Side-chain substitutions in a nanobody against cytochrome c oxidase assembly factor 7

The target was human cytochrome c oxidase assembly factor 7: AGMVDFQDEEQVKSFLENMEVECNYHCYHEKDPDGCYRLVDYLEGIRKNFDEAAKVLKFNCEENQHSDSCYKLGAYYVTGKGGLTQDLKAAARCFLMACEKPGKKSIAACHNVGLLAHDGQVNEDGQPDLGKARDYYTRACDGGYTSSCFNLSAMFLQGAPGFPKDMDLACKYSMKACDLGHIWACANASRMYKLGDGVDKDEAKAEVLKNRAQQLHKEQQKGVQPLTFG

The starting nanobody, numbered sequentially along its chain, was: QLQLVESGGGLVQAGGSLRLSCTASGFPQTMGWFRQGPGKEREFVASIGIELGITYYADSVKGRFTISRDNAKNTLYLQMNSLKSEDTAVYYCAAGIRPSSRTEGQFDYWGKGTRVTVSS

Predicted starting complex, target first:
């Protein structure tokens, strides 16, 4: 059977039913983690059956430690999707597994671990764990995750009890976030160079960074974004 | 600099509803609402984390107020239902660069406020 006539309703239904059977077999019988993830894609995209998608994600994350499945399951727990009750502690465990395993979303998962530790609701004492937040933001920032670089810069800029202010590191991470396209990071770095705060004063560099922040802002307002496939 | 512009305040009867809006011009990590009633200190009302959408509410407004953000990502809302006379206050939109912003000191940028008056 080569071609499916996607205008023929009967052929389309048969194709999709065969796809579902095949994905189910690969996931549960062959225990192929990629097969499980394809089944999730089918359930979400074609069937809009988020309840069943959540069950497959849970299986694939827990039994196969599949990074991208753990990431998506974590997102389901954050919002209470797929028949799940919102559970930020479960989300944190899922993101941690996703962060520790290779996958397309591993870096984003590490960022989310940092976010939840920084928030503090999931922590044992209910308080921010700034050390853990720093550690996971650093891993994600090293992997090029813009928001982690910015959050690190803000943490060092602000300081807190037990987390000393550090203008050298604040500037370092502001510059990295700015290079990655973060508008506010560029503005912060500009101010640091203008004042000589954490770096030697350099008004020419401060002006370049100020102009970059303004240009990034204009691009955002006009909707000039890299094309993404989603 | 991040700019915040509130709207939607007004006079409303007890039991009524109002929807406050706030437009932000930057990249906050959290946005929230605070209020200051006559003769009182400014108090937390609600906040939402931008990246994960996690919400927090003061106990006094839980179940009556809903914080949300437009899917187009440029407007924060506060839906206030079942309004009481004690909800009378100037309501301030606030934004912070920290993801866990639930106290006044954790918000770096503030709007000018919009007045809500709830009559008996």
């Amino acid at each position: 059977a080569g071609m499916v006539d996607f205008q023929d309703e009967e052929q389309v239904k048969s194709f999709l039913e065969n796809m579902e059977v095949e994905c189910n077999y690969h996931c549960y019988h062959e225990k192929d983690p990629d097969g499980c993830y394809r089944l999730v894609d089918y359930l979400e995209g074609i069937r809009k059956n988020f309840d069943e998608a959540a069950k497959v994600l849970k299986f694939n994350c827990e039994e196969n430690q599949h990074s991208d499945s753990c990431y998506k399951l974590g997102a389901y727990y954050v919002t209470g999707k797929g028949g799940l009750t919102q559970d930020l502690k479960a989300a944190a465990r899922c993101f941690l597994m996703a962060c520790e395993k290779p996958g397309k979303k591993s870096i984003a998962a590490c960022h989310n671990v940092g976010l939840l530790a920084h928030d503090g609701q999931v922590n044992e004492d209910g308080q921010p764990d700034l050390g853990k937040a720093r550690d996971y933001y650093t891993r994600a920032c090293d992997g090029g995750y813009t928001s982690s670089c910015f959050n690190l810069s803000a943490m060092f800029l602000q300081g807190a009890p037990g987390f000393p202010k550090d203008m050298d590191l604040a500037c370092k991470y502001s510059m990295k976030a700015c290079d990655l396209g973060h508008i506010w990071a560029c503005a912060n770095a500009s101010r640091m160079y203008k004042l000589g705060d954490g770096v030697d004063k350099d008004e020419a560099k401060a002006e370049v960074l100020k102009n970059r922040a303004q240009q990034l802002h204009k691009e955002q307002q006009k909707g000039v974004q890299p094309l993404t496939f989603g | 600099q991040l700019q915040l512009v509130e709207s939607g305040g007004g006079l409303v009867q007890a039991g009524g509803s109002l929807r406050l809006s706030c437009t932000a011009s930057g990249f906050p990590q959290t946005m929230g609402w605070f209020r200051q009633g006559p003769g009182k200190e400014r108090e937390f009302v609600a906040s939402i984390g931008i990246e994960l959408g996690i919400t927090y509410y003061a106990d006094s407004v839980k179940g009556r107020f809903t914080i949300s953000r437009d899917n187009a990502k440029n407007t924060l809302y506060l839906q206030m239902n079942s309004l009481k006379s004690e909800d009378t206050a100037v309501y301030y939109c606030a934004a912070g660069i920290r993801p866990s912003s639930r106290t006044e000191g954790q918000f770096d940028y503030w709007g000018k406020g919009t007045r809500v008056t709830v009559s008996s």

All structures and outcomes described here were computed, not measured.

1. The first step made Q29N/P99F/S101R/Q106R in the binder. Q29 had grazed target S147, F150 and N151, P99 had rested on target L115 and H118, and the other two had no lasting contact. Predicted affinity decreased sharply, and the starting design remained the incumbent. The variant could not be placed reliably on the target, so its contacts offered no explanation.

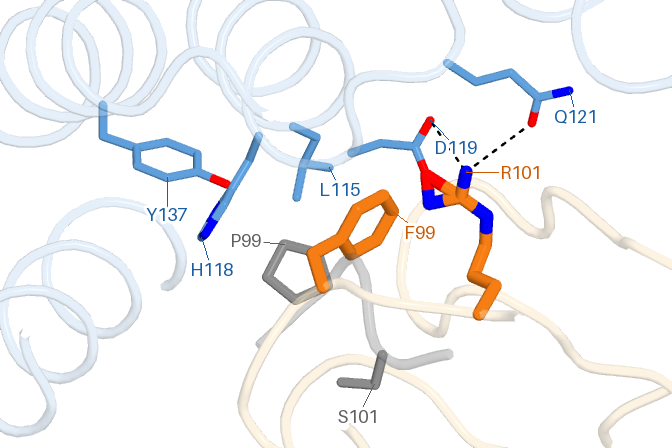
P99F and S101R near target L115, H118, D119 and Q121, with old side chains gray, new ones orange and target residues blue. Each close-up shows one of several predicted models, with close polar atoms joined by dashes; a bond that most other predictions lack is treated as absent in the text.

2. I97E/P99F changed the binder residues lying against target F150 and A154 (I97) and L115 and H118 (P99). Predicted affinity decreased. No dependable binding geometry emerged, though a charge on a nonpolar patch or a bulky ring replacing proline could each have been costly.

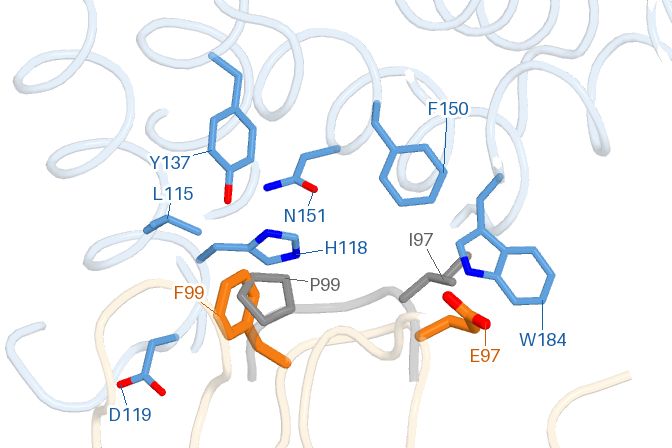
I97E and P99F beside target L115, H118, F150 and W184.

3. G53P/R98L replaced a glycine without a stable partner and an arginine that brushed target Q158. A large increase in predicted affinity made this the incumbent. P53 met target V78, while L98 settled among target H118, N151, A154 and M155. Binder E51 also gained a hydrogen bond to target S147. Leucine probably suited this partly nonpolar surface, and proline may have stiffened its loop, but their contributions were not separated.

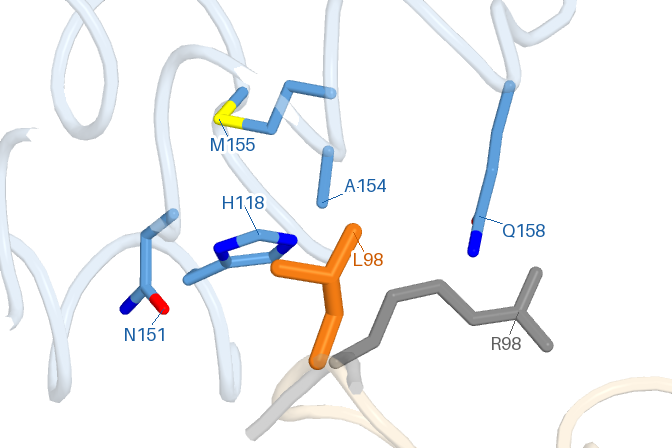
R98L among target H118, N151, A154, M155 and Q158.

4. Before Q29N/T103R, binder Q29 hydrogen-bonded to target N151 and T103 had no persistent contact. Predicted affinity was essentially unchanged, and the incumbent stayed. In a shifted pose, the shorter amide of N29 kept that bond and added one to the backbone of target F229. Binder F27 meanwhile exchanged partners, so gains and losses may have cancelled.

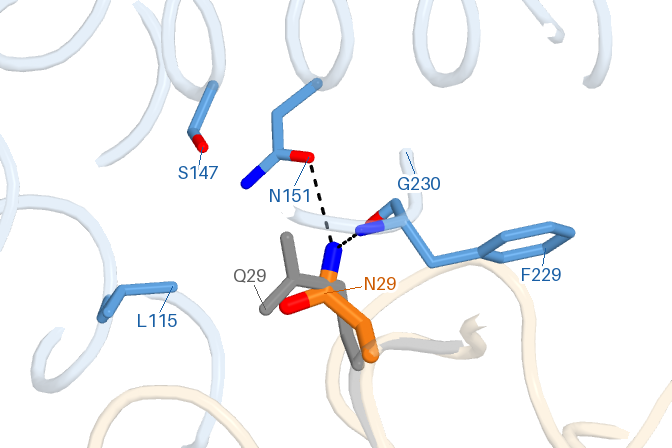
Q29N with target S147, N151 and F229.

5. Q29T/L52F altered the same glutamine and a binder leucine nestled against target F95, N112, L115 and L116. The result was a steep decrease in predicted affinity. The modelled complex was too uncertain to interpret, although phenylalanine may have crowded the leucine's site, or threonine fallen short of target N151.

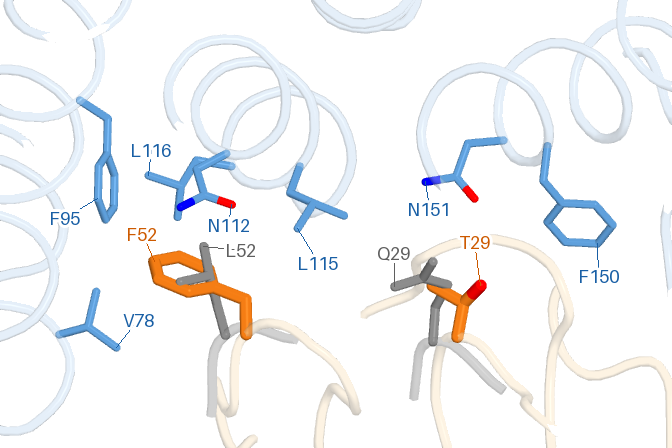
Q29T and L52F near target F95, N112, L115, L116 and N151.

6. Next came P53G/I97V/L98R/Q106E. On the target, P53 had touched V78, I97 had touched F150, and L98 had occupied the patch around A154 and M155; Q106 had no regular partner. Predicted affinity decreased greatly. The binder shifted, G53 lost contact, and V97 and R98 only skimmed the surface, suggesting that lost nonpolar packing was responsible.

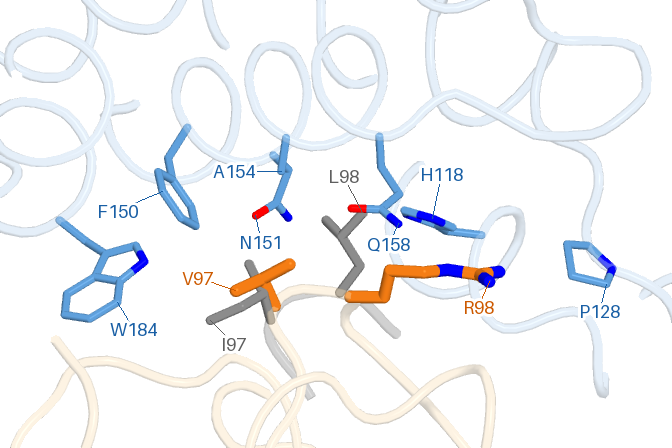
I97V and L98R with target H118, P128, F150, A154 and W184.

7. I97V/L98R repeated two of those substitutions, at the residues facing target F150 and the A154/M155 patch. This pair decreased predicted affinity. V97, a carbon shorter than isoleucine, held no lasting contact, and R98 merely grazed target H118. Binder P53 also left target V78, so the disruption apparently spread to another loop.

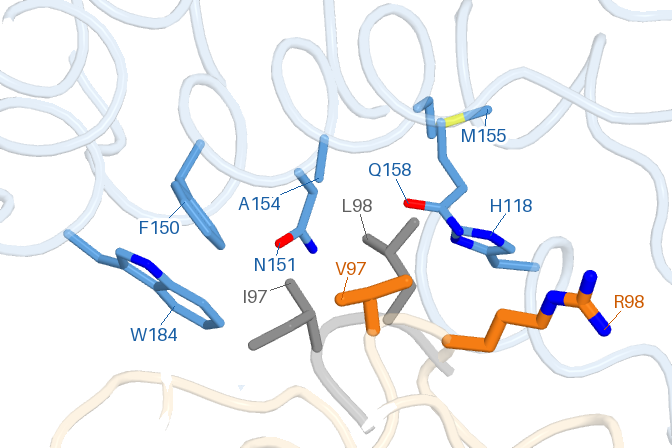
I97V and L98R beside target H118, F150, A154 and M155.

8. Of the binder residues changed in I50L/I54T/T103R/F107Y, only I54 had a steady partner, target L88. Predicted affinity increased, and all four substitutions entered the incumbent. T54 stayed against L88, R103 lightly touched target Q127, and L50 and Y107 made no sustained contact. Binder T55 gained a hydrogen bond to target Q86, while binder Y56 and P99 reached target L88 and L115, respectively. The benefit may therefore have come indirectly, through better seating of neighbouring residues.

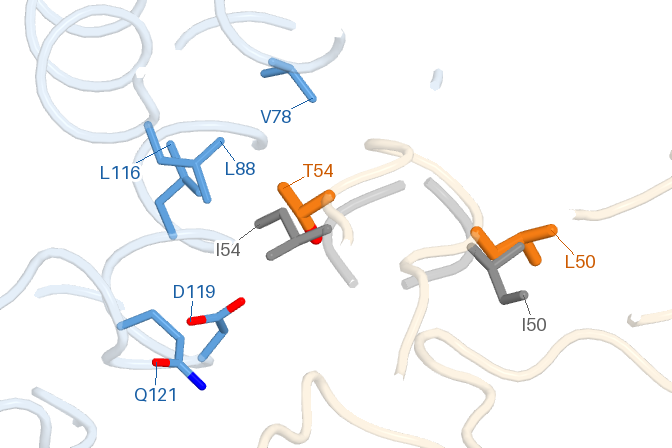
I50L and I54T near target V78, L88, L116 and D119.

9. In T30V/P99F/R102Y/R103N, the proline had lain against target L115, H118 and D119. R102 and R103 had brushed target Q121 and Q127, respectively, and T30 had no fixed partner. Predicted affinity decreased markedly. As in the earlier variants containing F99, no trustworthy pose was found, which cast suspicion on that large ring without isolating it.

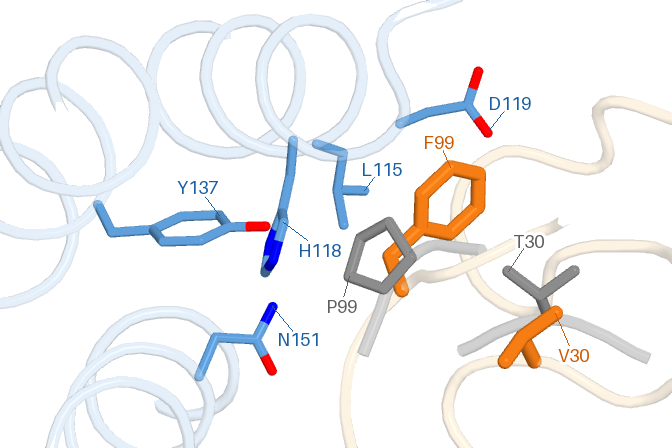
T30V and P99F with target L115, H118, D119 and N151.

10. P28S/Q29N/T54I/L98Y changed binder residues that had, in order, skimmed target W184, bonded to N151, touched L88 and filled the A154/M155 patch. A large decrease in predicted affinity followed. N29 and I54 kept their partners in a shifted pose. Y98 retained target A154 and hydrogen-bonded to Q158 but lost H118, N151 and M155, perhaps because its ring could not fit where leucine had.

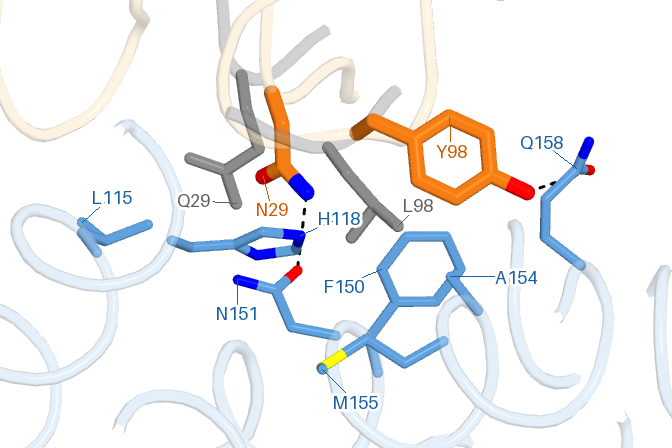
Q29N and L98Y among target H118, N151, A154, M155 and Q158.

11. F27Y/Y56K replaced two binder aromatics: F27 had leaned on target Q220, and Y56 had covered target L88, D119 and Q121 while hydrogen-bonding to D119. Predicted affinity decreased strongly. The pose moved, with Y27 reaching target Q225 and T228. K56 formed a salt bridge with target D119 but lost the ring's packing. An exposed charge pair competes with water and may have been poor compensation.

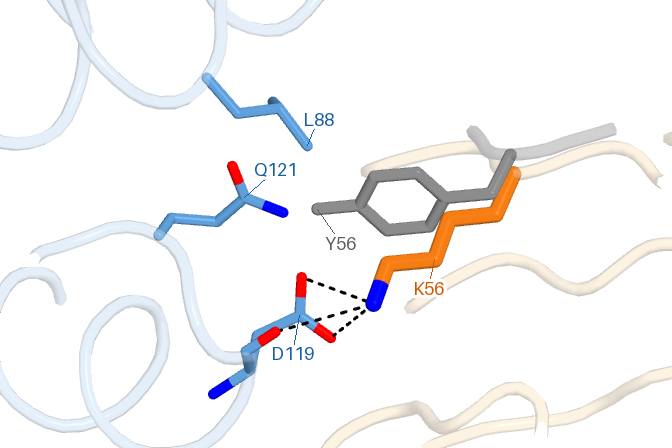
Y56K beside target L88, D119 and Q121.

12. E51W/P99K removed a glutamate hydrogen-bonded to target H111 and S147, together with the proline against target L115, H118 and D119. Predicted affinity showed a large decrease. The binder's placement became uncertain. Tryptophan could not have accepted hydrogen bonds as the carboxylate did, and lysine lacked proline's compact rigidity, so either might have contributed.

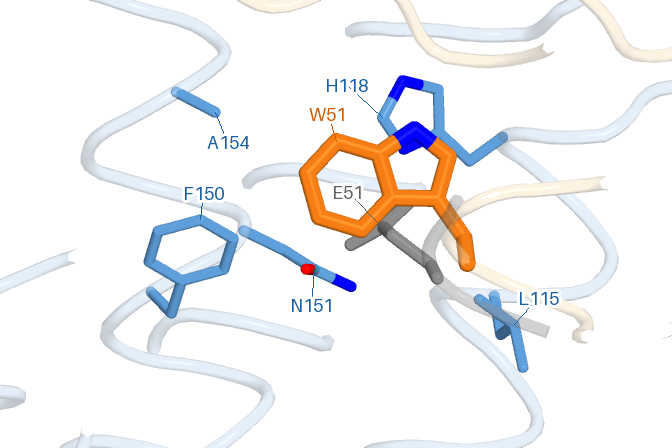
E51W, with the old binder laid onto the new pose, and target L115, H118, F150 and N151.

13. L98R/R103D exchanged the leucine in the target's A154/M155 patch and the arginine grazing target Q127. Predicted affinity decreased substantially. R98 lay against target Q158 instead, and D103 found no steady partner. Hydrogen bonds appeared elsewhere but apparently could not repay the vacated patch, though the charge reversal at binder position 103 may also have mattered.

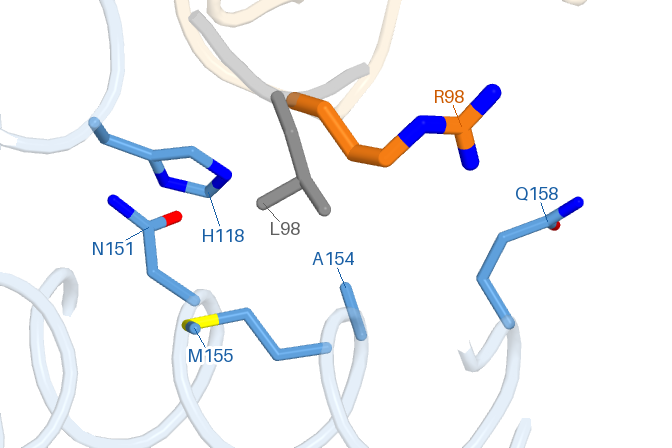
L98R with target H118, A154, M155 and Q158.

14. Before P28S/P53G/I97V/R103T, binder P53 sat on target V78 and I97 on target F150 and W184, while P28 and R103 made only glancing contacts. Predicted affinity decreased relative to the incumbent. V97 kept only F150, the other three had no stable contact, and binder E51 and L52 lost some of theirs. A flexible glycine may have loosened their loop.

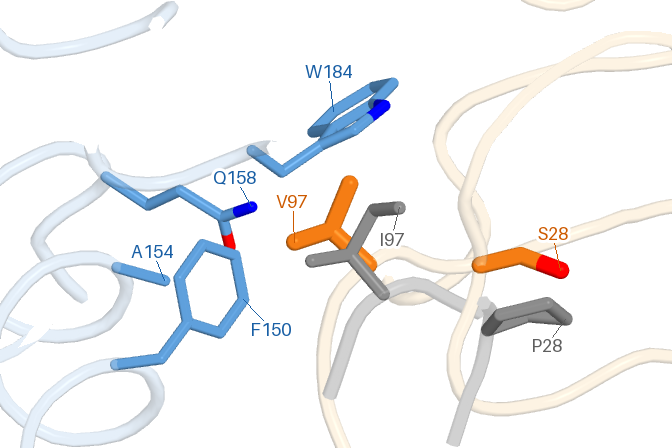
P28S and I97V near target F150, A154 and W184.

15. T54Y/R102T replaced a threonine touching target L88 and an arginine just reaching target Q121. Predicted affinity increased, giving a new incumbent. Y54 spread across target L88, L116 and D119, while T102 still only brushed Q121. Binder S101 gained a hydrogen bond to target Q121, and binder R103 one to the backbone of target D119. Both the broader aromatic surface and an adjusted loop around T102 could have helped.

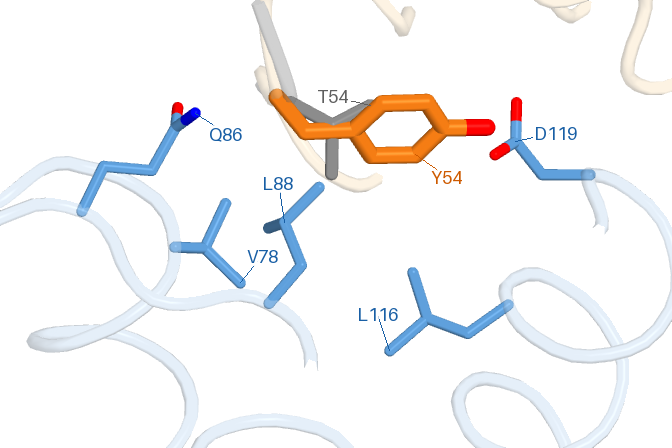
T54Y beside target Q86, L88, L116 and D119.

The best design overall came from step 15. It carried I50L/G53P/I54Y/R98L/R102T/T103R/F107Y, with a confidently modelled interface and a large increase in predicted affinity over the start.

Its sequence was: QLQLVESGGGLVQAGGSLRLSCTASGFPQTMGWFRQGPGKEREFVASIGLELPYTYYADSVKGRFTISRDNAKNTLYLQMNSLKSEDTAVYYCAAGILPSSTREGQYDYWGKGTRVTVSS

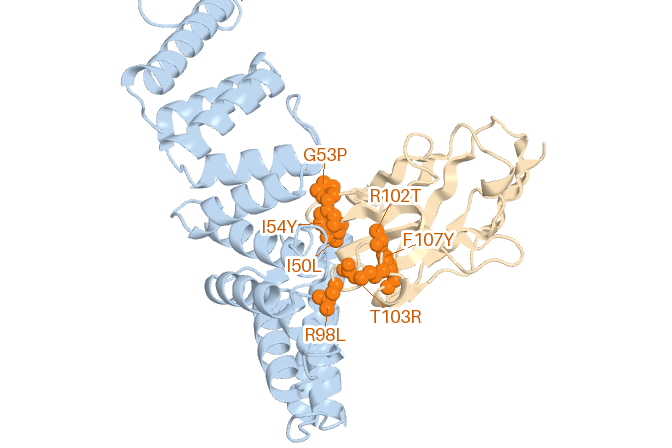
The whole final complex, with the target pale blue, the binder pale orange and side chains that differ from the start as orange spheres.

Against this target, the predictions favored closely fitted nonpolar side chains on two binder loops. One placed I97 on target F150 and W184, L98 among target H118, N151, A154 and M155, and compact P99 against target H118 and D119. The other set L52 against target F95 and L116, rigid P53 on target V78, and tyrosines at 54 and 56 over target L88 and D119. Hydrogen bonds complemented this packing, notably from binder E51 to target H111 and S147 and from binder Y56 to target D119.

The predictions disfavored binders with arginine or tyrosine at 98, phenylalanine or lysine at 99, valine or glutamate at 97, large aromatics at 51 or 52, glycine at 53, or lysine at 56. Because substitutions always came in groups, each preference remained an inference, best supported at positions 98 and 99.